Minibinder variants against sarcosine oxidase subunit gamma

The binder covers a patch of sarcosine oxidase subunit gamma from Nitrobacteraceae where a loop runs into an alanine-rich helix, beside loops and strands rich in glycine and proline. The binder is an 86-residue miniprotein that meets this surface with its second and third helices and the loop that follows them.

Target sequence: MQKEHGCVLDLAHIPAFANLRSMGDGRGVIARERRGIAVATVMARKGQSAALAAAVKEQFDINLPLGPHGSGSDAMSFLGTGPGRWLVTHDAGTPRFVDSLAQQLDSLASVVEQSDGVGLLRLSGPALLEVLAKGVAIDLSATAFPAGSVAVTQIAHMGVTLWKVDEAPTIHIAVARSMAGSFLHWLEASAAVAGLVVDS

Starting binder: MTFSEQAKQFLSLAEKGEVTEESTDAFFEPLLEVAEKNPDAEELLELVIQAYYYPGHYSPEELKEIKRKVIKQLKKLIKQYEKLES

All structures and binding outcomes here come from prediction, and none has been measured. Each mutant is compared with the parent, the best design so far, and a mutation is carried forward only where stated.

Q: Binder Glu42, in helix 3, touches target Gly47 and Ser49 and hydrogen-bonds to the backbone of Ser49 and Ala50. Is the E42L mutant predicted to bind more strongly or more weakly than the parent?

A: Far more weakly. No reliable binding pose emerges. Leucine cannot make those hydrogen bonds, which probably anchor the binder at the start of the target helix.

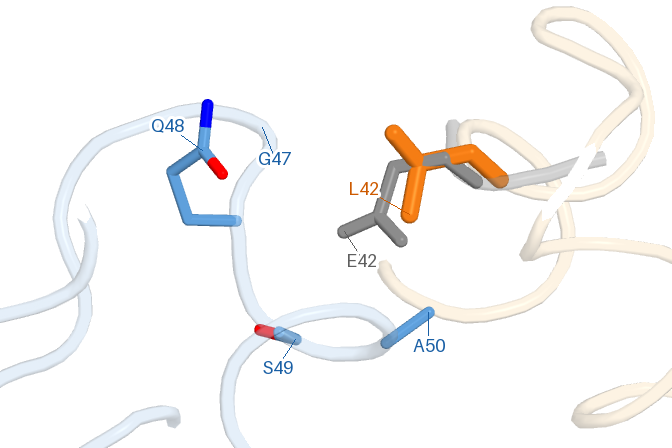
E42L beside target Gly47 to Ala50, with the old side chain gray, the new one orange and target residues blue. In every panel, a dashed line is a polar contact in that particular model; the text counts only contacts that most of the models share.

Q: Binder Tyr54, in the loop, hydrogen-bonds to the backbone of target Gly67 and Gly80 and lies against Gly67, Pro68 and Thr81 to Pro83. How does Y54M affect the computed favorability of binding?

A: It falls steeply, and the binder cannot be placed with confidence. Flexible methionine likely cannot replace a broad ring bearing a hydrogen-bonding group.

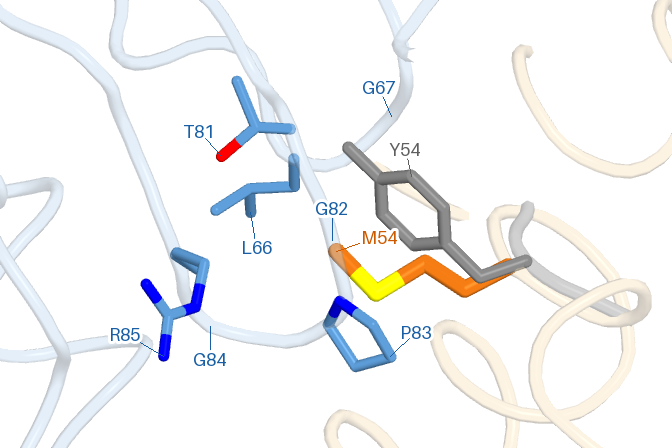
Y54M overlaid on the parent's pose, near target Leu66, Gly67 and Thr81 to Arg85.

Q: Binder Leu32, in helix 2, rests on target Ala50 and Ala53. Is L32P predicted to strengthen or weaken binding?

A: To weaken it greatly. The binder adopts a different pose, in which Pro32 only grazes target Met43. Proline probably both removes nonpolar packing and distorts the helix.

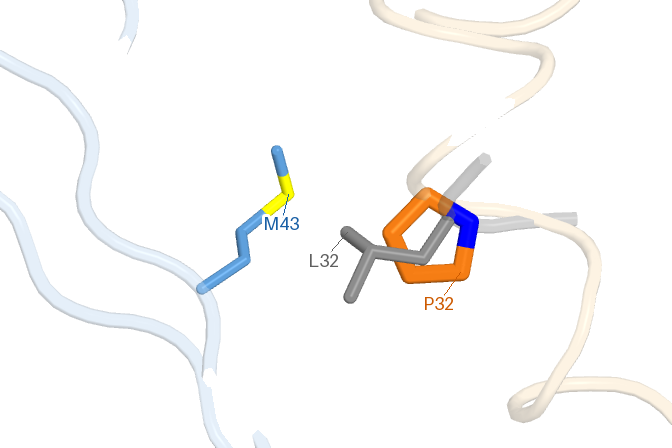
L32P near target Met43, with the parent laid onto the mutant's pose.

Q: Binder Glu46, in helix 3, hydrogen-bonds to the backbone of target Gly47. Is E46F positive, negative or null for predicted affinity?

A: Strongly negative, with no dependable pose. Phenylalanine has no polar group to offer that backbone, a likely cause.

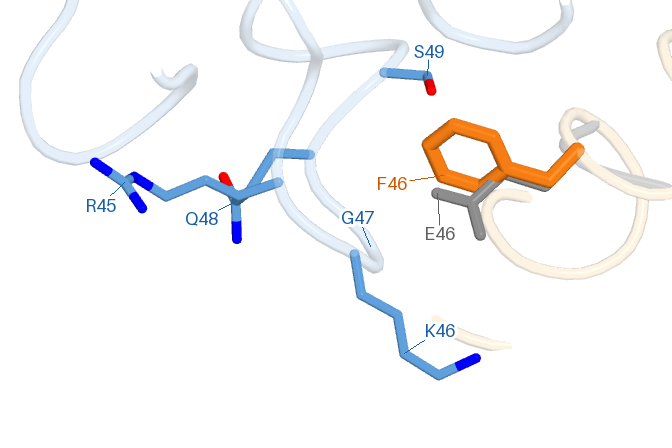
E46F overlaid on the parent's pose, near target Arg45 to Ser49.

Q: Binder His57, in the loop, touches target Pro83. Assume H57W is introduced. Is binding predicted to drop?

A: Yes, sharply. The binder's placement becomes uncertain, perhaps because the double ring is too large for this spot.

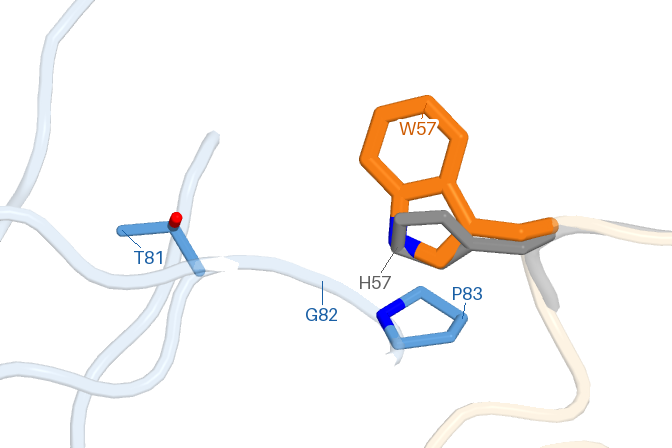
H57W overlaid on the parent's pose, near target Thr81, Gly82 and Pro83.

Q: E46Y puts tyrosine in place of the binder glutamate that bonds to target Gly47. Should this mutant be a stronger or weaker binder?

A: Much weaker, by prediction, and without a convincing pose. A hydroxyl on a bulky ring apparently cannot stand in for the carboxylate.

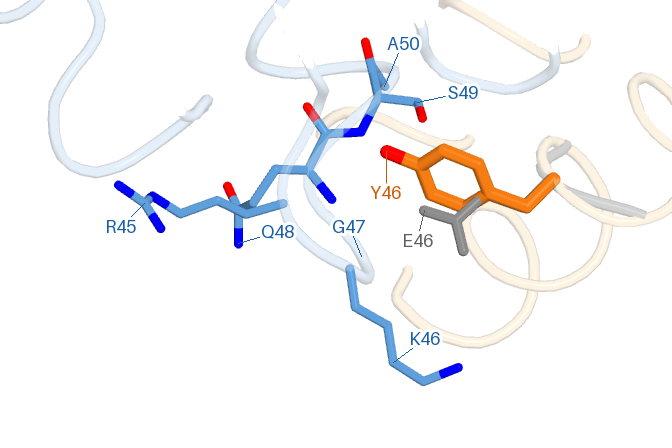
E46Y overlaid on the parent's pose, near target Arg45 to Ala50.

Q: Binder Ile49, in helix 3, sits against target Leu66 and Pro83. What does I49Y do to the modelled favorability of binding?

A: It goes far down, leaving no trustworthy pose. The longer tyrosine probably crowds a nonpolar space that isoleucine fits.

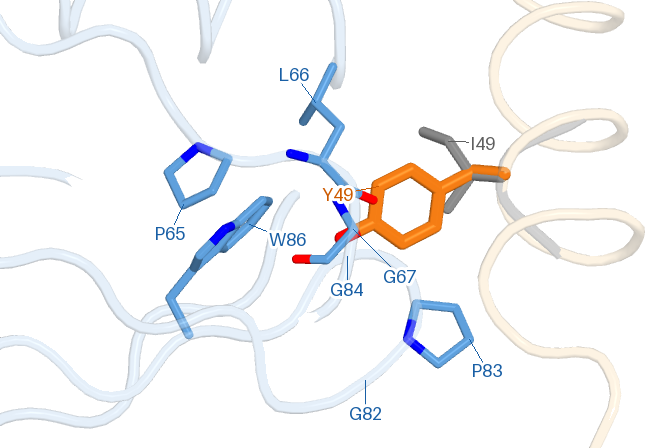
I49Y overlaid on the parent's pose, with target residues including Leu66, Pro83 and Trp86.

Q: H57F exchanges the binder histidine beside target Pro83 for phenylalanine. Is it predicted to strengthen or weaken binding?

A: To strengthen it, and this mutant becomes the parent. Phe57 contacts target Gly82 as well as Pro83. A single nonpolar ring seems to cover this surface better than polar histidine, without tryptophan's bulk.

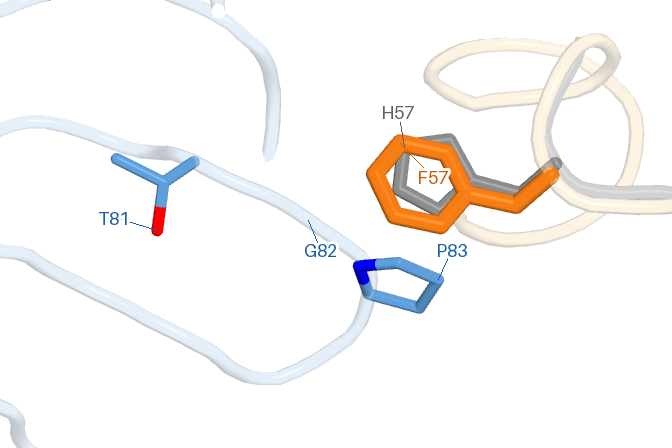
H57F beside target Thr81, Gly82 and Pro83.

Q: Binder Phe28, in helix 2, leans on target Leu66. Does F28Y rate as positive, negative or null for predicted affinity?

A: Null, most likely, so the parent stays. Tyr28 still meets Leu66, and its hydroxyl appears to add nothing.

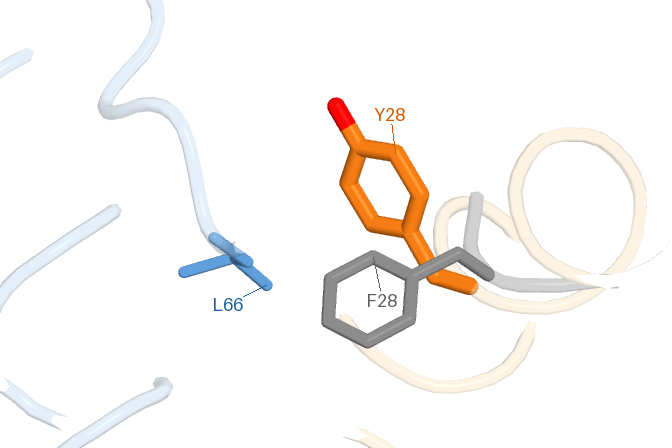
F28Y beside target Leu66.

Q: Binder Thr24, in helix 2, has no consistent contact with the target. With T24V, is binding predicted to drop?

A: No, it stays about level. Valine makes no lasting contact either, which probably explains the indifference.

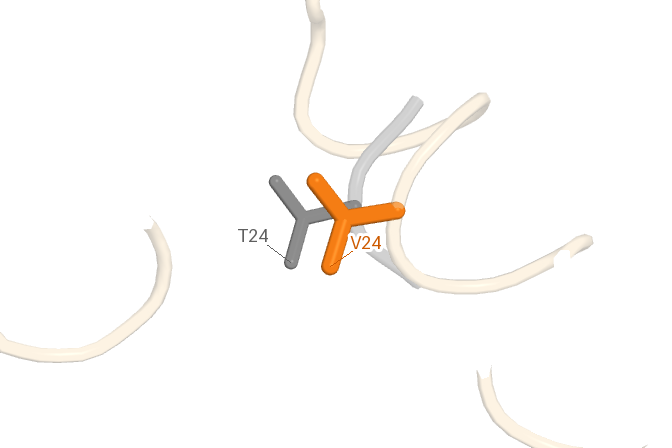
T24V, with no target residue near enough to draw.

Q: In the current parent, binder Leu32 touches target Ala50, Ala53 and Leu66. Is the L32E mutant expected to bind more strongly or more weakly?

A: Far more weakly. Glu32 merely brushes the alanines. Binder Glu21 also loses its hydrogen bond to target His69, while binder Leu45 and Ile49 part from target Ser49 and Leu66, respectively. A charge on this nonpolar patch probably unsettles the wider interface.

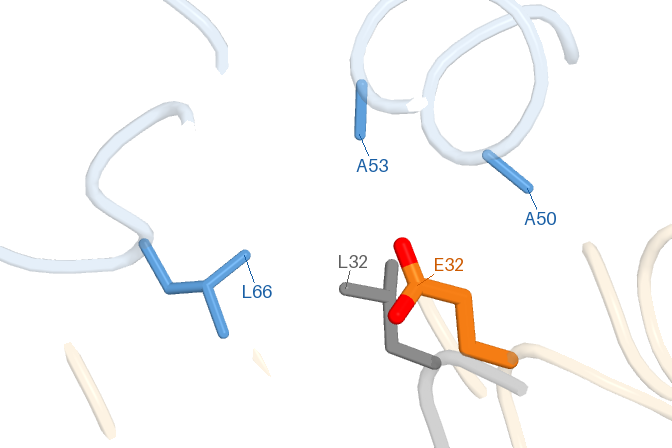
L32E beside target Ala50, Ala53 and Leu66.

Q: Binder Glu36, in helix 2, lies against target Ala50. How does E36L affect the computed favorability of binding?

A: It goes up, and E36L joins H57F in the parent. Leu36 touches the same alanine, so the contacts alone do not explain the gain. A nonpolar side chain plausibly suits that methyl group better than a charged one.

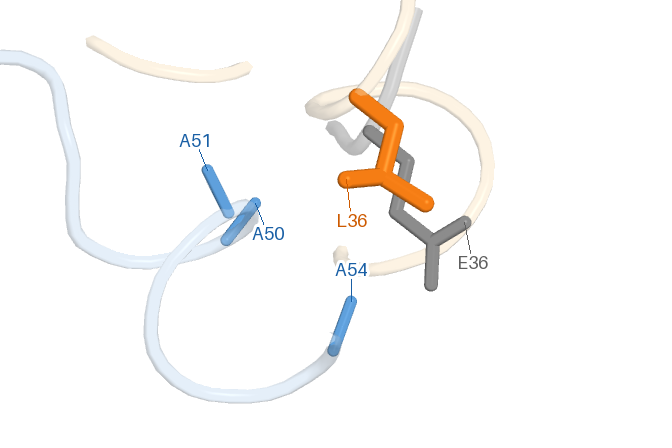
E36L beside target Ala50, Ala51 and Ala54.

Q: Binder Phe57 covers target Gly82 and Pro83. Is the reversion F57H predicted to strengthen or weaken binding?

A: To weaken it, so phenylalanine stays. Histidine keeps only the Pro83 contact, supporting the idea that fuller nonpolar coverage helps here.

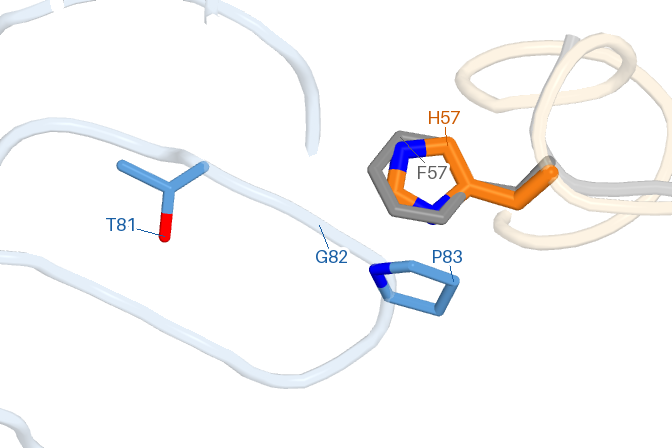
F57H beside target Thr81, Gly82 and Pro83.

Q: Binder Glu46 now hydrogen-bonds to target Ser49 as well as the Gly47 backbone. Is E46L positive, negative or null for predicted affinity?

A: Strongly negative. Leu46 has no stable target contact. Binder Glu42 loses a bond to the target Gln48 backbone, and binder Tyr58 leaves target Pro83. A new bond from binder Tyr54 to the target Gly82 backbone apparently cannot offset the missing carboxylate.

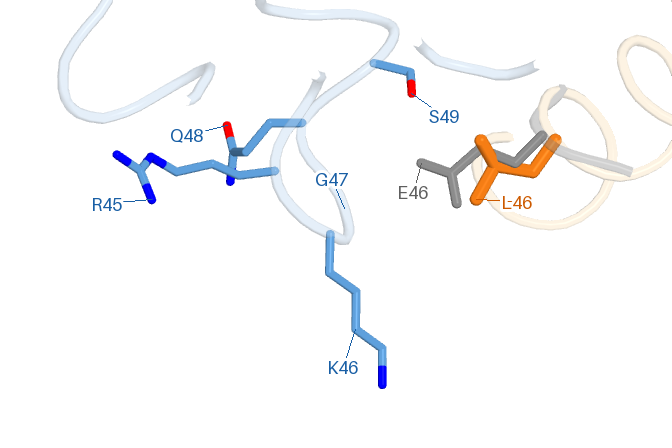
E46L beside target Arg45 to Ser49.

Q: Assume E46H replaces that same glutamate, the partner of target Gly47 and Ser49. Is binding predicted to drop?

A: Yes, by a wide margin. His46 finds no steady partner. Binder Tyr54 again gains the bond to target Gly82, but binder Glu42 and Tyr58 lose their packing against target Ser49 and Pro83, respectively. Polarity alone seems insufficient without glutamate's reach and charge.

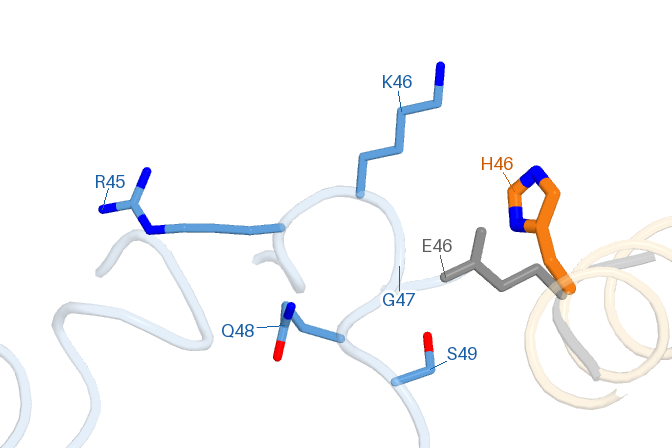
E46H beside target Arg45 to Ser49.

Q: Binder Tyr54 spans target Gly67, Pro68 and Gly80 to Pro83, bonding to the backbone of Gly67 and Gly80. Is the Y54W mutant predicted to be a stronger or weaker binder?

A: Neither; it is about on par, and tyrosine stays. Trp54 covers much the same surface and bonds to the target Leu66 backbone instead, while binder Leu45 loses touch with target Ser49 and Ala50. Another aromatic hydrogen-bond donor can apparently serve where methionine cannot.

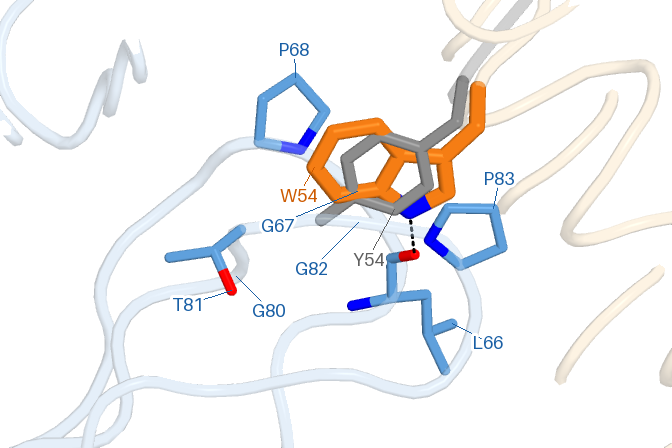
Y54W beside target Leu66 to Pro68 and Gly80 to Pro83.

Q: Binder Phe28 rests against target Leu66. What does F28P do to the modelled favorability of binding?

A: It is essentially unaffected, and the parent stays. Pro28 still touches Leu66. Binder Leu36 gains contact with target Ala51, and binder Tyr54 gains bonds to the backbone of target Thr81 and Gly82. Proline usually disturbs a helix, so these small adjustments may be compensating.

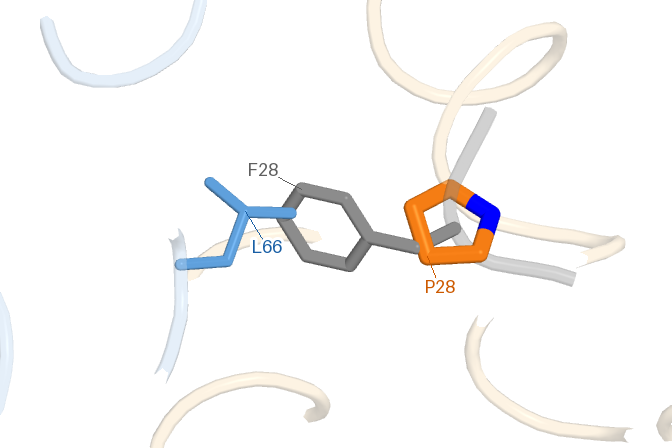
F28P beside target Leu66.

The best design overall carries E36L and H57F. It is predicted to bind far better than the starting binder, with a confidently modelled interface.

Final binder: MTFSEQAKQFLSLAEKGEVTEESTDAFFEPLLEVALKNPDAEELLELVIQAYYYPGFYSPEELKEIKRKVIKQLKKLIKQYEKLES

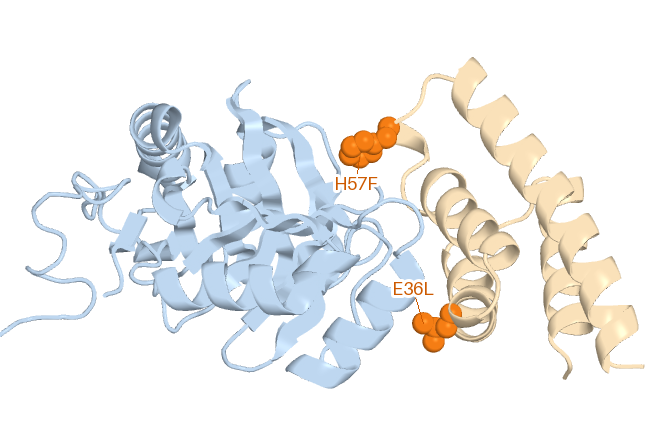
The final complex, with the target pale blue, the binder pale orange and the changed side chains, Leu36 and Phe57, as orange spheres.

Against this target, the predictions favor glutamates at binder positions 42 and 46, hydrogen-bonding to the target stretch from Gly47 to Ala50, largely through its backbone. Next to these they favor aliphatic side chains: leucines at 32 and 36 on the target's helical alanines, and isoleucine at 49 against target Leu66 and Pro83. The glycine- and proline-rich surface is best matched by rings, with tyrosine or tryptophan at binder position 54 and phenylalanine at 57. Binder positions 24 and 28 tolerate the substitutions tried.

The predictions argue against trading either anchoring glutamate for a nonpolar or ring-shaped side chain, placing proline or a negative charge at 32, giving up the ring at 54, or adding bulk with tyrosine at 49 or tryptophan at 57.